The binder covers a patch of an oxidized purine nucleoside triphosphate hydrolase from Deinococcus where a helical surface lies beside beta strands, including an exposed strand edge near the C-terminus. It is a nanobody, and its three CDR loops face this patch. All structures and effects on binding described here come from modeling, and none has been tested experimentally.

Target sequence: MKRCAVLLPTDGKRVLLGLKKRGFGQGKIVELGGKIEPGESPDDTARRELHEESNLQALDTHAAGEVIFEFSARPDLNLHVFVFVTHRWEGVPCESDEIAPEWFETAALPYARMWADAPHWLPQVLRGEQVKYRFVFADDGETIAQITLLEEHAH

Starting nanobody: QVQLVESGGGLVQAGGSLRLSCAASGRRSLNFFMGWFRQAPGKERESVAAIFPATGITHYADSVKGRFTISRDNSKNTVYLQMNSLKPEDTAVYYCAAGRTLTIDDLTGFAYWGQGTQVTVSS

Computed backbone of the complex, before any changes:
């Protein structure tokens, strides 16, 4: 299963997301992130990908949990995503070849333009909560067929 | 172990309203999908509605869309079913359910069940 990390810059009122300009999921608004490279921790990946895709340099990171995506029709696309939040960063968002970053209000997230899983976990993460979920996408690759709440951690 | 206690059932005339409550106790309240099911005499139990209390996202069976509303009060670990425009065909024992997995198409996957509360809609 491919391992990825994402990093969500947020001040509680806004969050930075991005329009995916090419590849799988082109045209959707997605979290900023990417594949974990050999020798990287998930945190390393989250920081590196945020900088590469948006020019932002995170000054902190907070682990916010994990989401697993399974595609019934395309199990080769299955993902294990480590989720991080940053509350402090430097720089101004800049567009890259892969992603056009955009600020969205946390009270008005663009779910119609995002993958169908996002409403089920993104609000919790933006409230500072931890998530650990598995989503199974239906055969159409777009609708959610099943949601599983994974192991709960003692906090 | 999750324990579920339903309340709010009763007798009501067609066109009337009732609100069912389901109090959840035991362990962590926000880590479960919650749902309502019903079973009429001589019929199979059917799903009515589901909610994920942590996000407030709801799902409904087609037969109740626009008439029933599932909601939650996380401070009380309680889920509600507001039933409006009741019809005699809504007569059933209503069950609260909880589970860690929700299959969206048929609103199944629930592992914990309450004892049920009777709703009777007279014509």
């Amino acid at each position: 299963m491919k391992r990825c990390a994402v990093l969500l810059p947020t001040d509680g009122k806004r969050v930075l997301l991005g329009l995916k300009k090419r590849g799988f999921g082109q045209g959707k608004i997605v979290e900023l992130g990417g594949k974990i490279e050999p020798g990287e921790s998930p945190d390393d990946t989250a920081r590196r990908e945020l900088h590469e895709e948006s020019n932002l340099q995170a000054l902190d990171t907070h682990a916010a949990g994990e989401v697993i995506f399974e595609f019934s029709a395309r199990p080769d696309l299955n993902l294990h995503v480590f989720v991080f939040v940053t509350h402090r960063w430097e720089g101004v968002p800049c567009e890259s070849d892969e992603i056009a970053p955009e600020w969205f209000e946390t009270a008005a997230l663009p779910y119609a333009r995002m993958w169908a899983d996002a409403p089920h976990w993104l609000p919790q993460v933006l409230r500072g909560e931890q998530v650990k979920y598995r989503f199974v996408f239906a055969d159409d690759g777009e609708t959610i067929a099943q949601i599983t709440l994974l192991e709960e951690h003692a906090h | 172990q999750v324990q579920l206690v339903e309340s709010g059932g009763g007798l009501v005339q067609a066109g009337g309203s009732l609100r069912l409550s389901c109090a959840a106790s035991g362990r962590r309240s926000l880590n479960f999908f919650m749902g309502w099911f019903r079973q009429a005499p001589g019929k199979e139990r059917e799903s009515v509605a589901a909610i994920f209390p942590a996000t407030g996202i709801t799902h409904y069976a087609d037969s109740v869309k626009g008439r029933f509303t599932i909601s939650r009060d996380n401070s009380k670990n309680t889920v509600y079913l507001q039933m409006n425009s009741l019809k005699p065909e809504d007569t059933a024992v209503y069950y609260c359910a909880a589970g860690r997995t929700l299959t969206i198409d048929d609103l199944t996957g629930f592992a914990y069940w309450g004892q049920g509360t009777q709703v009777t809609v007279s014509s």

Numbering runs sequentially along each chain, without an antibody numbering scheme. Initially, the binder's CDR3 pairs with the target's strand edge, with R100, L102 and I104 hydrogen-bonding backbone to backbone with target L149, I147 and A145, respectively. CDR2 reaches the helical surface. Each design is built from, and compared with, the best so far, called the template.

## Design 1: T55I

Q: What does T55I do in the binder's CDR2?

A: It is predicted to be tolerated, and the template stays. Threonine rests against target H120 and Q124, whereas isoleucine leans on R127. Binder A54 picks up H120, and CDR3 adds some packing along the strand, but the reshuffling brings no net benefit.

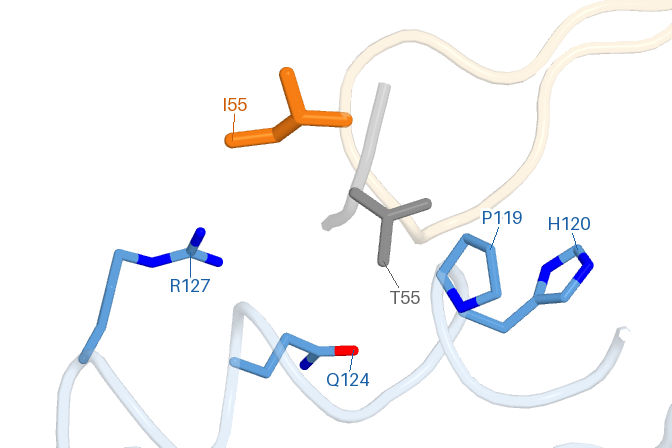
T55I near target P119, H120, Q124 and R127, with the old side chain gray, the new one orange and target residues blue. These views use one predicted model apiece and draw its polar contacts as dashes; the description keeps to bonds found in a majority of the models.

## Design 2: I57A/L102N/I104L

Q: How does the binder fare with I57A in CDR2 and L102N/I104L in CDR3?

A: Predicted affinity falls sharply, and the template is kept. Before the replacements, I57 sits on target P119 and H120, while L102 and I104 pair with the strand. Afterwards the binder cannot be placed reliably. Disturbing both regions may be too much, though no single replacement can be blamed.

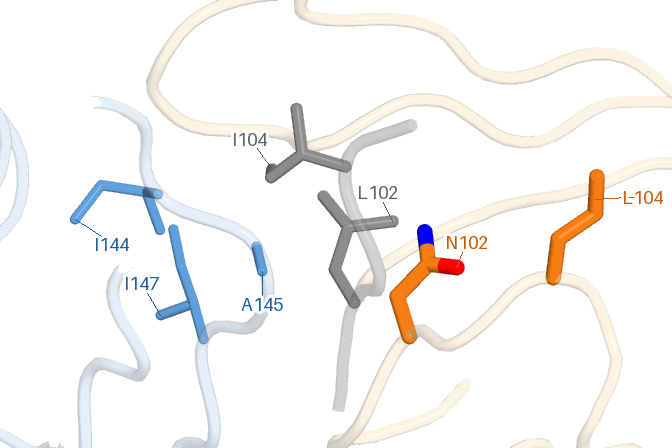
L102N/I104L beside target I144, A145 and I147.

## Design 3: I104F

Q: What happens with an aromatic ring in CDR3, through I104F?

A: This is predicted to be damaging, so I104 stays. Like isoleucine, phenylalanine lies against target I144 and A145 and keeps the backbone hydrogen bond to A145. The contacts do not explain the loss, though a flat ring may fit less snugly than a branched chain.

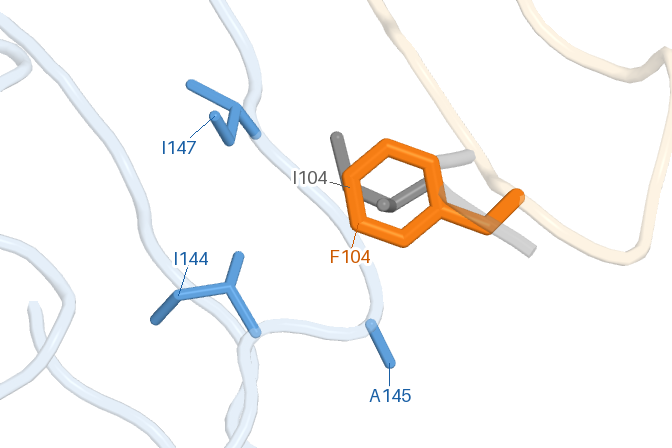
I104F with target I144, A145 and I147.

## Design 4: I104H

Q: And I104H, at the same binder position?

A: It is predicted to be severely damaging and is discarded. Histidine only grazes target I144 and A145, and the backbone hydrogen bond disappears. Both rings do worse than isoleucine, the polar one especially, suggesting that this spot prefers an aliphatic side chain.

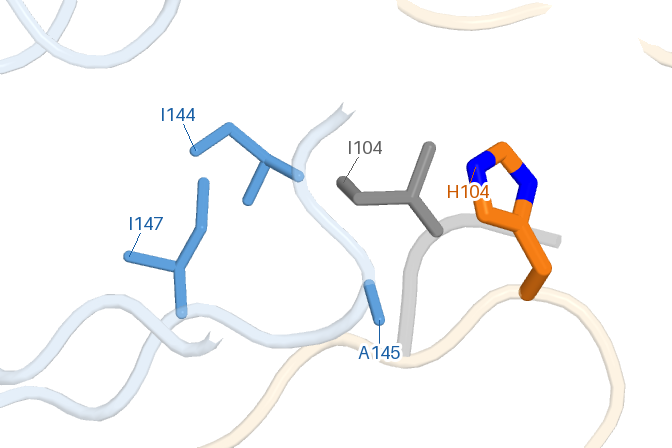
I104H with target I144, A145 and I147.

## Design 5: A54G

Q: What comes of removing a CDR2 methyl group with A54G?

A: Predicted affinity holds about level, leaving the template unchanged. Alanine packs against target Q124, while glycine merely brushes Q124 and R127. Binder T55 gains contact with target P123, which may offset the loss.

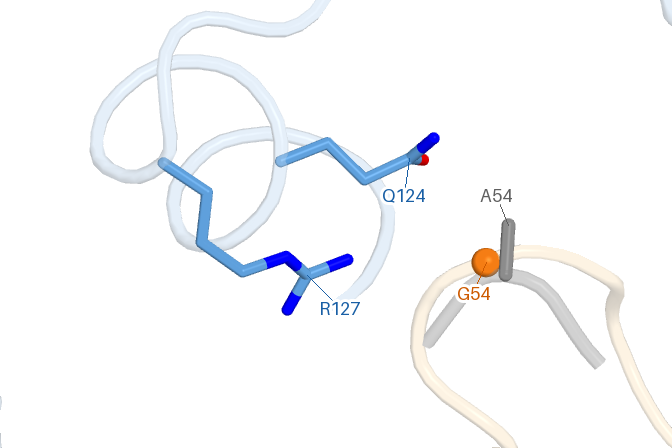
A54G near target Q124 and R127.

## Design 6: R28L

Q: How does R28L, in the binder's CDR1, affect the complex?

A: Predicted affinity falls, and R28 is retained. Arginine lies against E152 in the target's C-terminal tail, but leucine finds no lasting partner. A long, positive side chain plausibly suits this acidic neighbor better, although no salt bridge is seen.

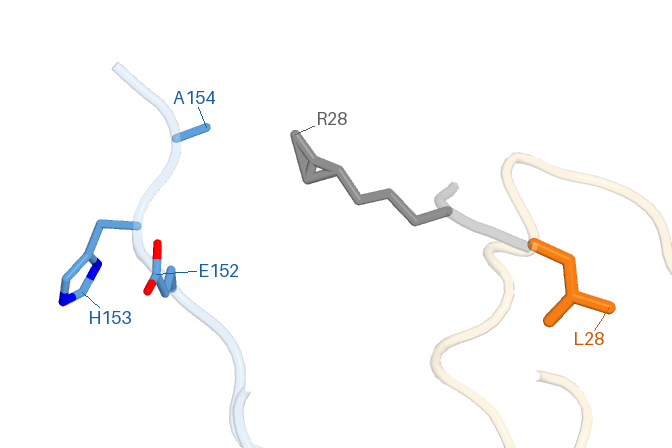
R28L beside target E152, H153 and A154.

## Design 7: F32L/P53L/T103I

Q: What follows from F32L/P53L/T103I, one replacement in each CDR?

A: The combination is predicted to be advantageous and becomes the template. Binder position 32 only skims target L149 with either side chain, and position 53 has no stable contact before or after. T103I gives up a hydrogen bond to target Q146 for a light touch on A145 and Q146.

The new contacts come from binder N31, which packs against target L149 and hydrogen-bonds to the L150 backbone. The loops may settle differently, but the benefit cannot be assigned to one replacement.

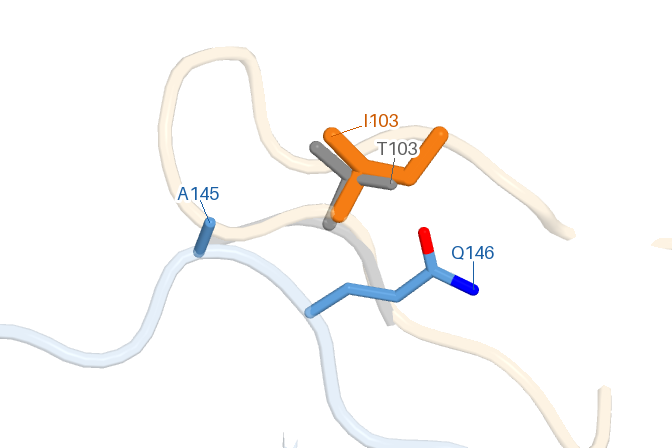
T103I next to target A145 and Q146.

## Design 8: F52I

Q: What is the effect of F52I in CDR2?

A: The replacement is predicted to be damaging and is dropped. Phenylalanine packs against target Y133 and L149, whereas isoleucine makes only glancing contact with H120 and I147. Binder R100 gains packing on L149, but N31 loses its bond to L150. Hydrophobicity alone seems insufficient without the ring's reach.

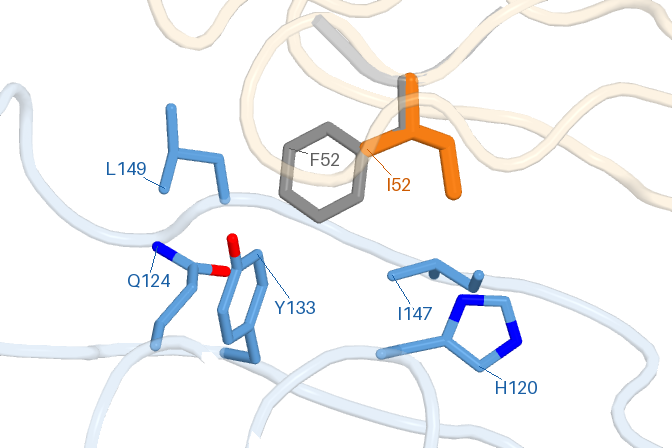
F52I among target H120, Q124, Y133, I147 and L149.

## Design 9: T55R

Q: What does a long, charged side chain do in CDR2, with T55R?

A: Predicted affinity rises, making this the new template. In the preceding template, threonine contacts target Q124. Arginine extends along H120, P123 and Q124 and hydrogen-bonds to the P119 backbone, while binder F52 gains contact with H120.

The gain comes despite the nearby positive charge of target R127 and the loss of binder N31's bond to L150. Length and a hydrogen-bonding tip probably supply what isoleucine could not.

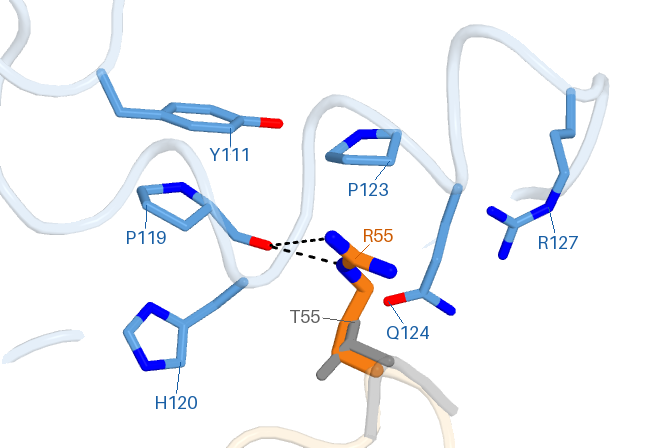
T55R with target Y111, P119, H120, P123, Q124 and R127.

## Design 10: F52A

Q: What if F52A trims this CDR2 side chain to a methyl group?

A: Predicted affinity drops steeply, so F52 remains. The ring spans target H120, Y133 and L149, linking the helical surface to the strands. With alanine, no dependable bound arrangement emerges, consistent with the ring acting as an anchor.

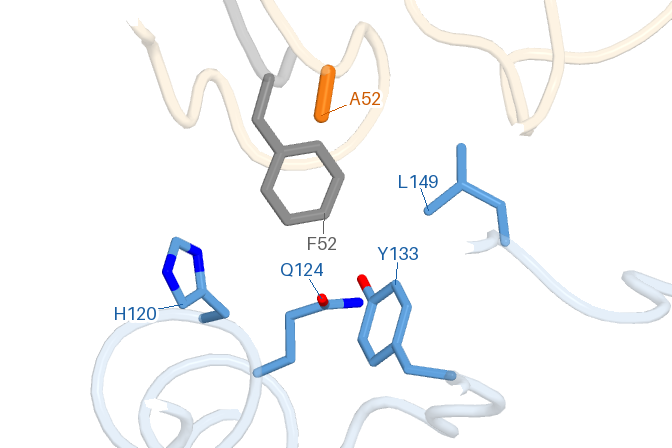
F52A with target H120, Q124, Y133 and L149.

## Design 11: F52Y/I57V/I103L

Q: How do the conservative replacements F52Y/I57V in CDR2 and I103L in CDR3 work together?

A: They are predicted to be highly damaging, and none is carried forward. Tyrosine keeps target Y133 and L149 but loses H120. Valine no longer holds P119 and H120, while leucine packs on Q146 as isoleucine does in the template.

Binder N31 regains its bond to L150, but R55 loses its grip on P119, H120 and P123. CDR2 appears to loosen from the helix, though the individual contributions remain unresolved.

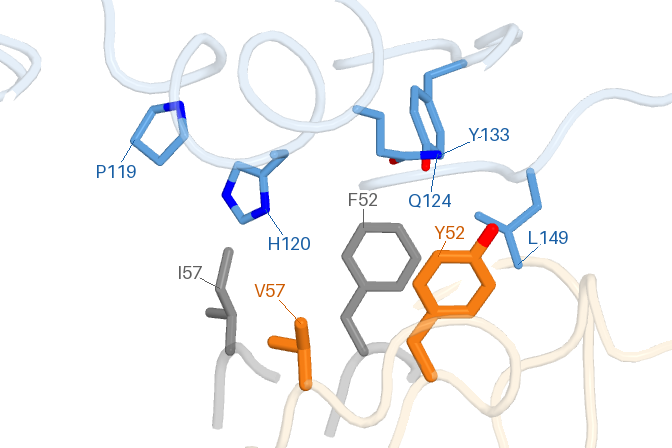
F52Y/I57V near target P119, H120, Q124, Y133 and L149.

## Design 12: I57N

Q: What happens when I57N makes this CDR2 position polar?

A: A large fall in predicted affinity leaves the template in place. Isoleucine covers target P119 and H120, but asparagine holds neither. Binder F52 also loses H120, and I104 loses target I144. An amide is probably a poor match for the nonpolar proline ring.

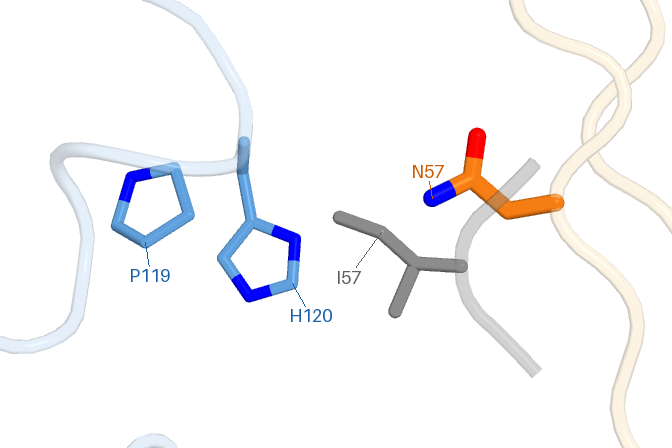
I57N beside target P119 and H120.

## Design 13: D105P

Q: What does D105P do just past the paired stretch of CDR3?

A: It is predicted to be advantageous and joins the template. Aspartate scarcely reaches target A145, and proline has no persistent target contact. Neighboring binder I104 gains packing against target I147, while T101 loses its hydrogen bond to T148. The benefit may be indirect, from restricting the loop's shape or removing a charge.

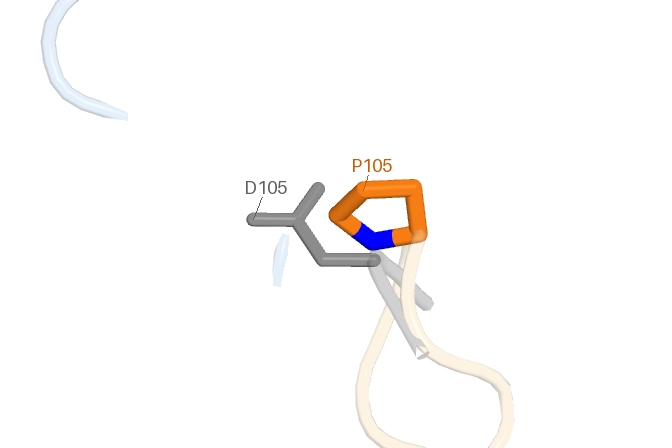
D105P, with no target residue close enough to be drawn.

## Design 14: R27S

Q: How does the binder respond to R27S in CDR1?

A: Predicted affinity is essentially unchanged, and the template keeps R27. Neither arginine nor serine engages the target consistently, which likely explains the tolerance.

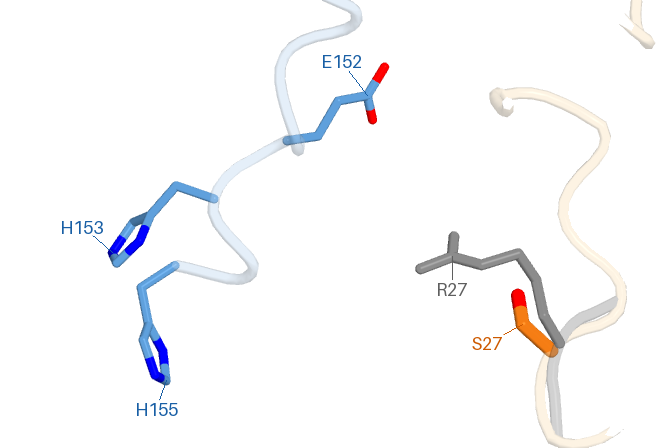
R27S with target E152, H153 and H155.

## Design 15: T101I/L102N/I104M

Q: What results from remodeling CDR3 with T101I/L102N/I104M?

A: The set is predicted to be very damaging and is not adopted. In the template, T101 packs on target Q146, L102 pairs with I147, and I104 pairs with A145 while contacting I144 and I147. The variant has no trustworthy placement. Asparagine favors strands less than leucine does, and L102N also appears in design 2, but it is never tested alone.

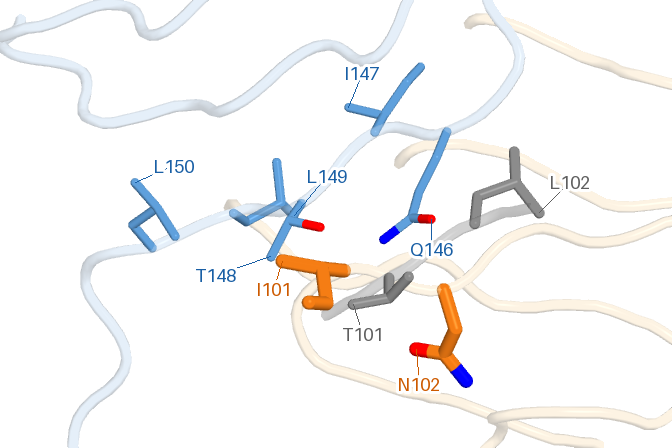
T101I/L102N, with the variant laid onto the earlier design's pose beside target Q146, I147, T148, L149 and L150.

## Design 16: F52Q

Q: What does an amide do in place of the CDR2 ring, with F52Q?

A: Predicted affinity falls heavily, and the template stands. Glutamine hydrogen-bonds to target Y133 but gives up phenylalanine's packing on H120, Y133 and L149. Binder T101 recovers its bond to T148, while N31 loses a bond to Y133 and I57 loses P119. The polar contact apparently cannot replace the ring's broad surface.

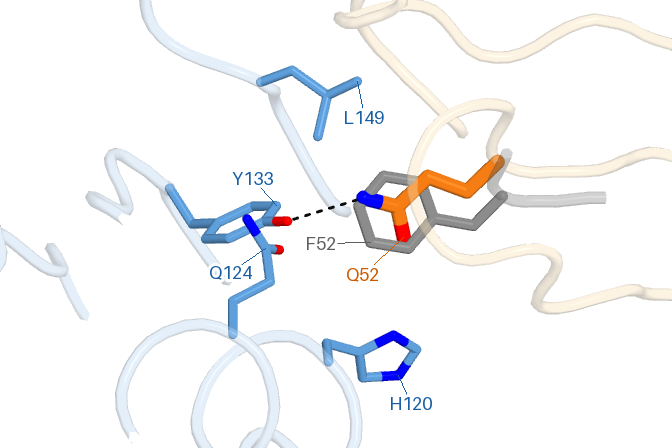
F52Q among target H120, Q124, Y133 and L149.

## What this target wants

The best overall is design 13, carrying F32L/P53L/T55R/T103I/D105P. Its interface is modeled with confidence, and its predicted affinity is far above that of the starting nanobody.

Final nanobody: QVQLVESGGGLVQAGGSLRLSCAASGRRSLNLFMGWFRQAPGKERESVAAIFLARGITHYADSVKGRFTISRDNSKNTVYLQMNSLKPEDTAVYYCAAGRTLIIPDLTGFAYWGQGTQVTVSS

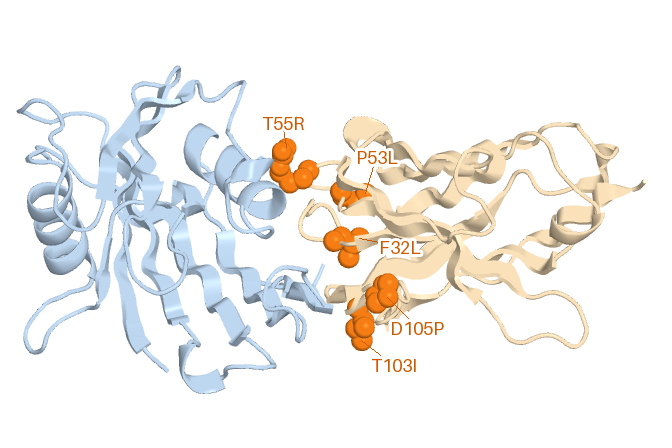
The final complex, with the target pale blue, the binder pale orange and side chains that differ from the start as orange spheres.

The predictions favor a CDR3 that pairs with the target's strand edge through the backbones of R100, L102 and I104. Isoleucine suits binder position 104, against target I144, A145 and I147, and proline suits position 105. Binder T101 and I103 rest on target Q146, while F33 covers I147 and L149, and N31 contacts Y133 and L149.

In CDR2, they favor phenylalanine at 52 to bridge target H120, Y133 and L149, arginine at 55 to reach the P119 backbone, and hydrophobic isoleucine at 57 over P119 and H120. Binder positions 27 and 54 tolerate smaller residues.

The predictions argue against smaller or polar side chains at 52, asparagine at 57, rings at 104, leucine at 28, and the tested combinations that alter L102 and I104 together.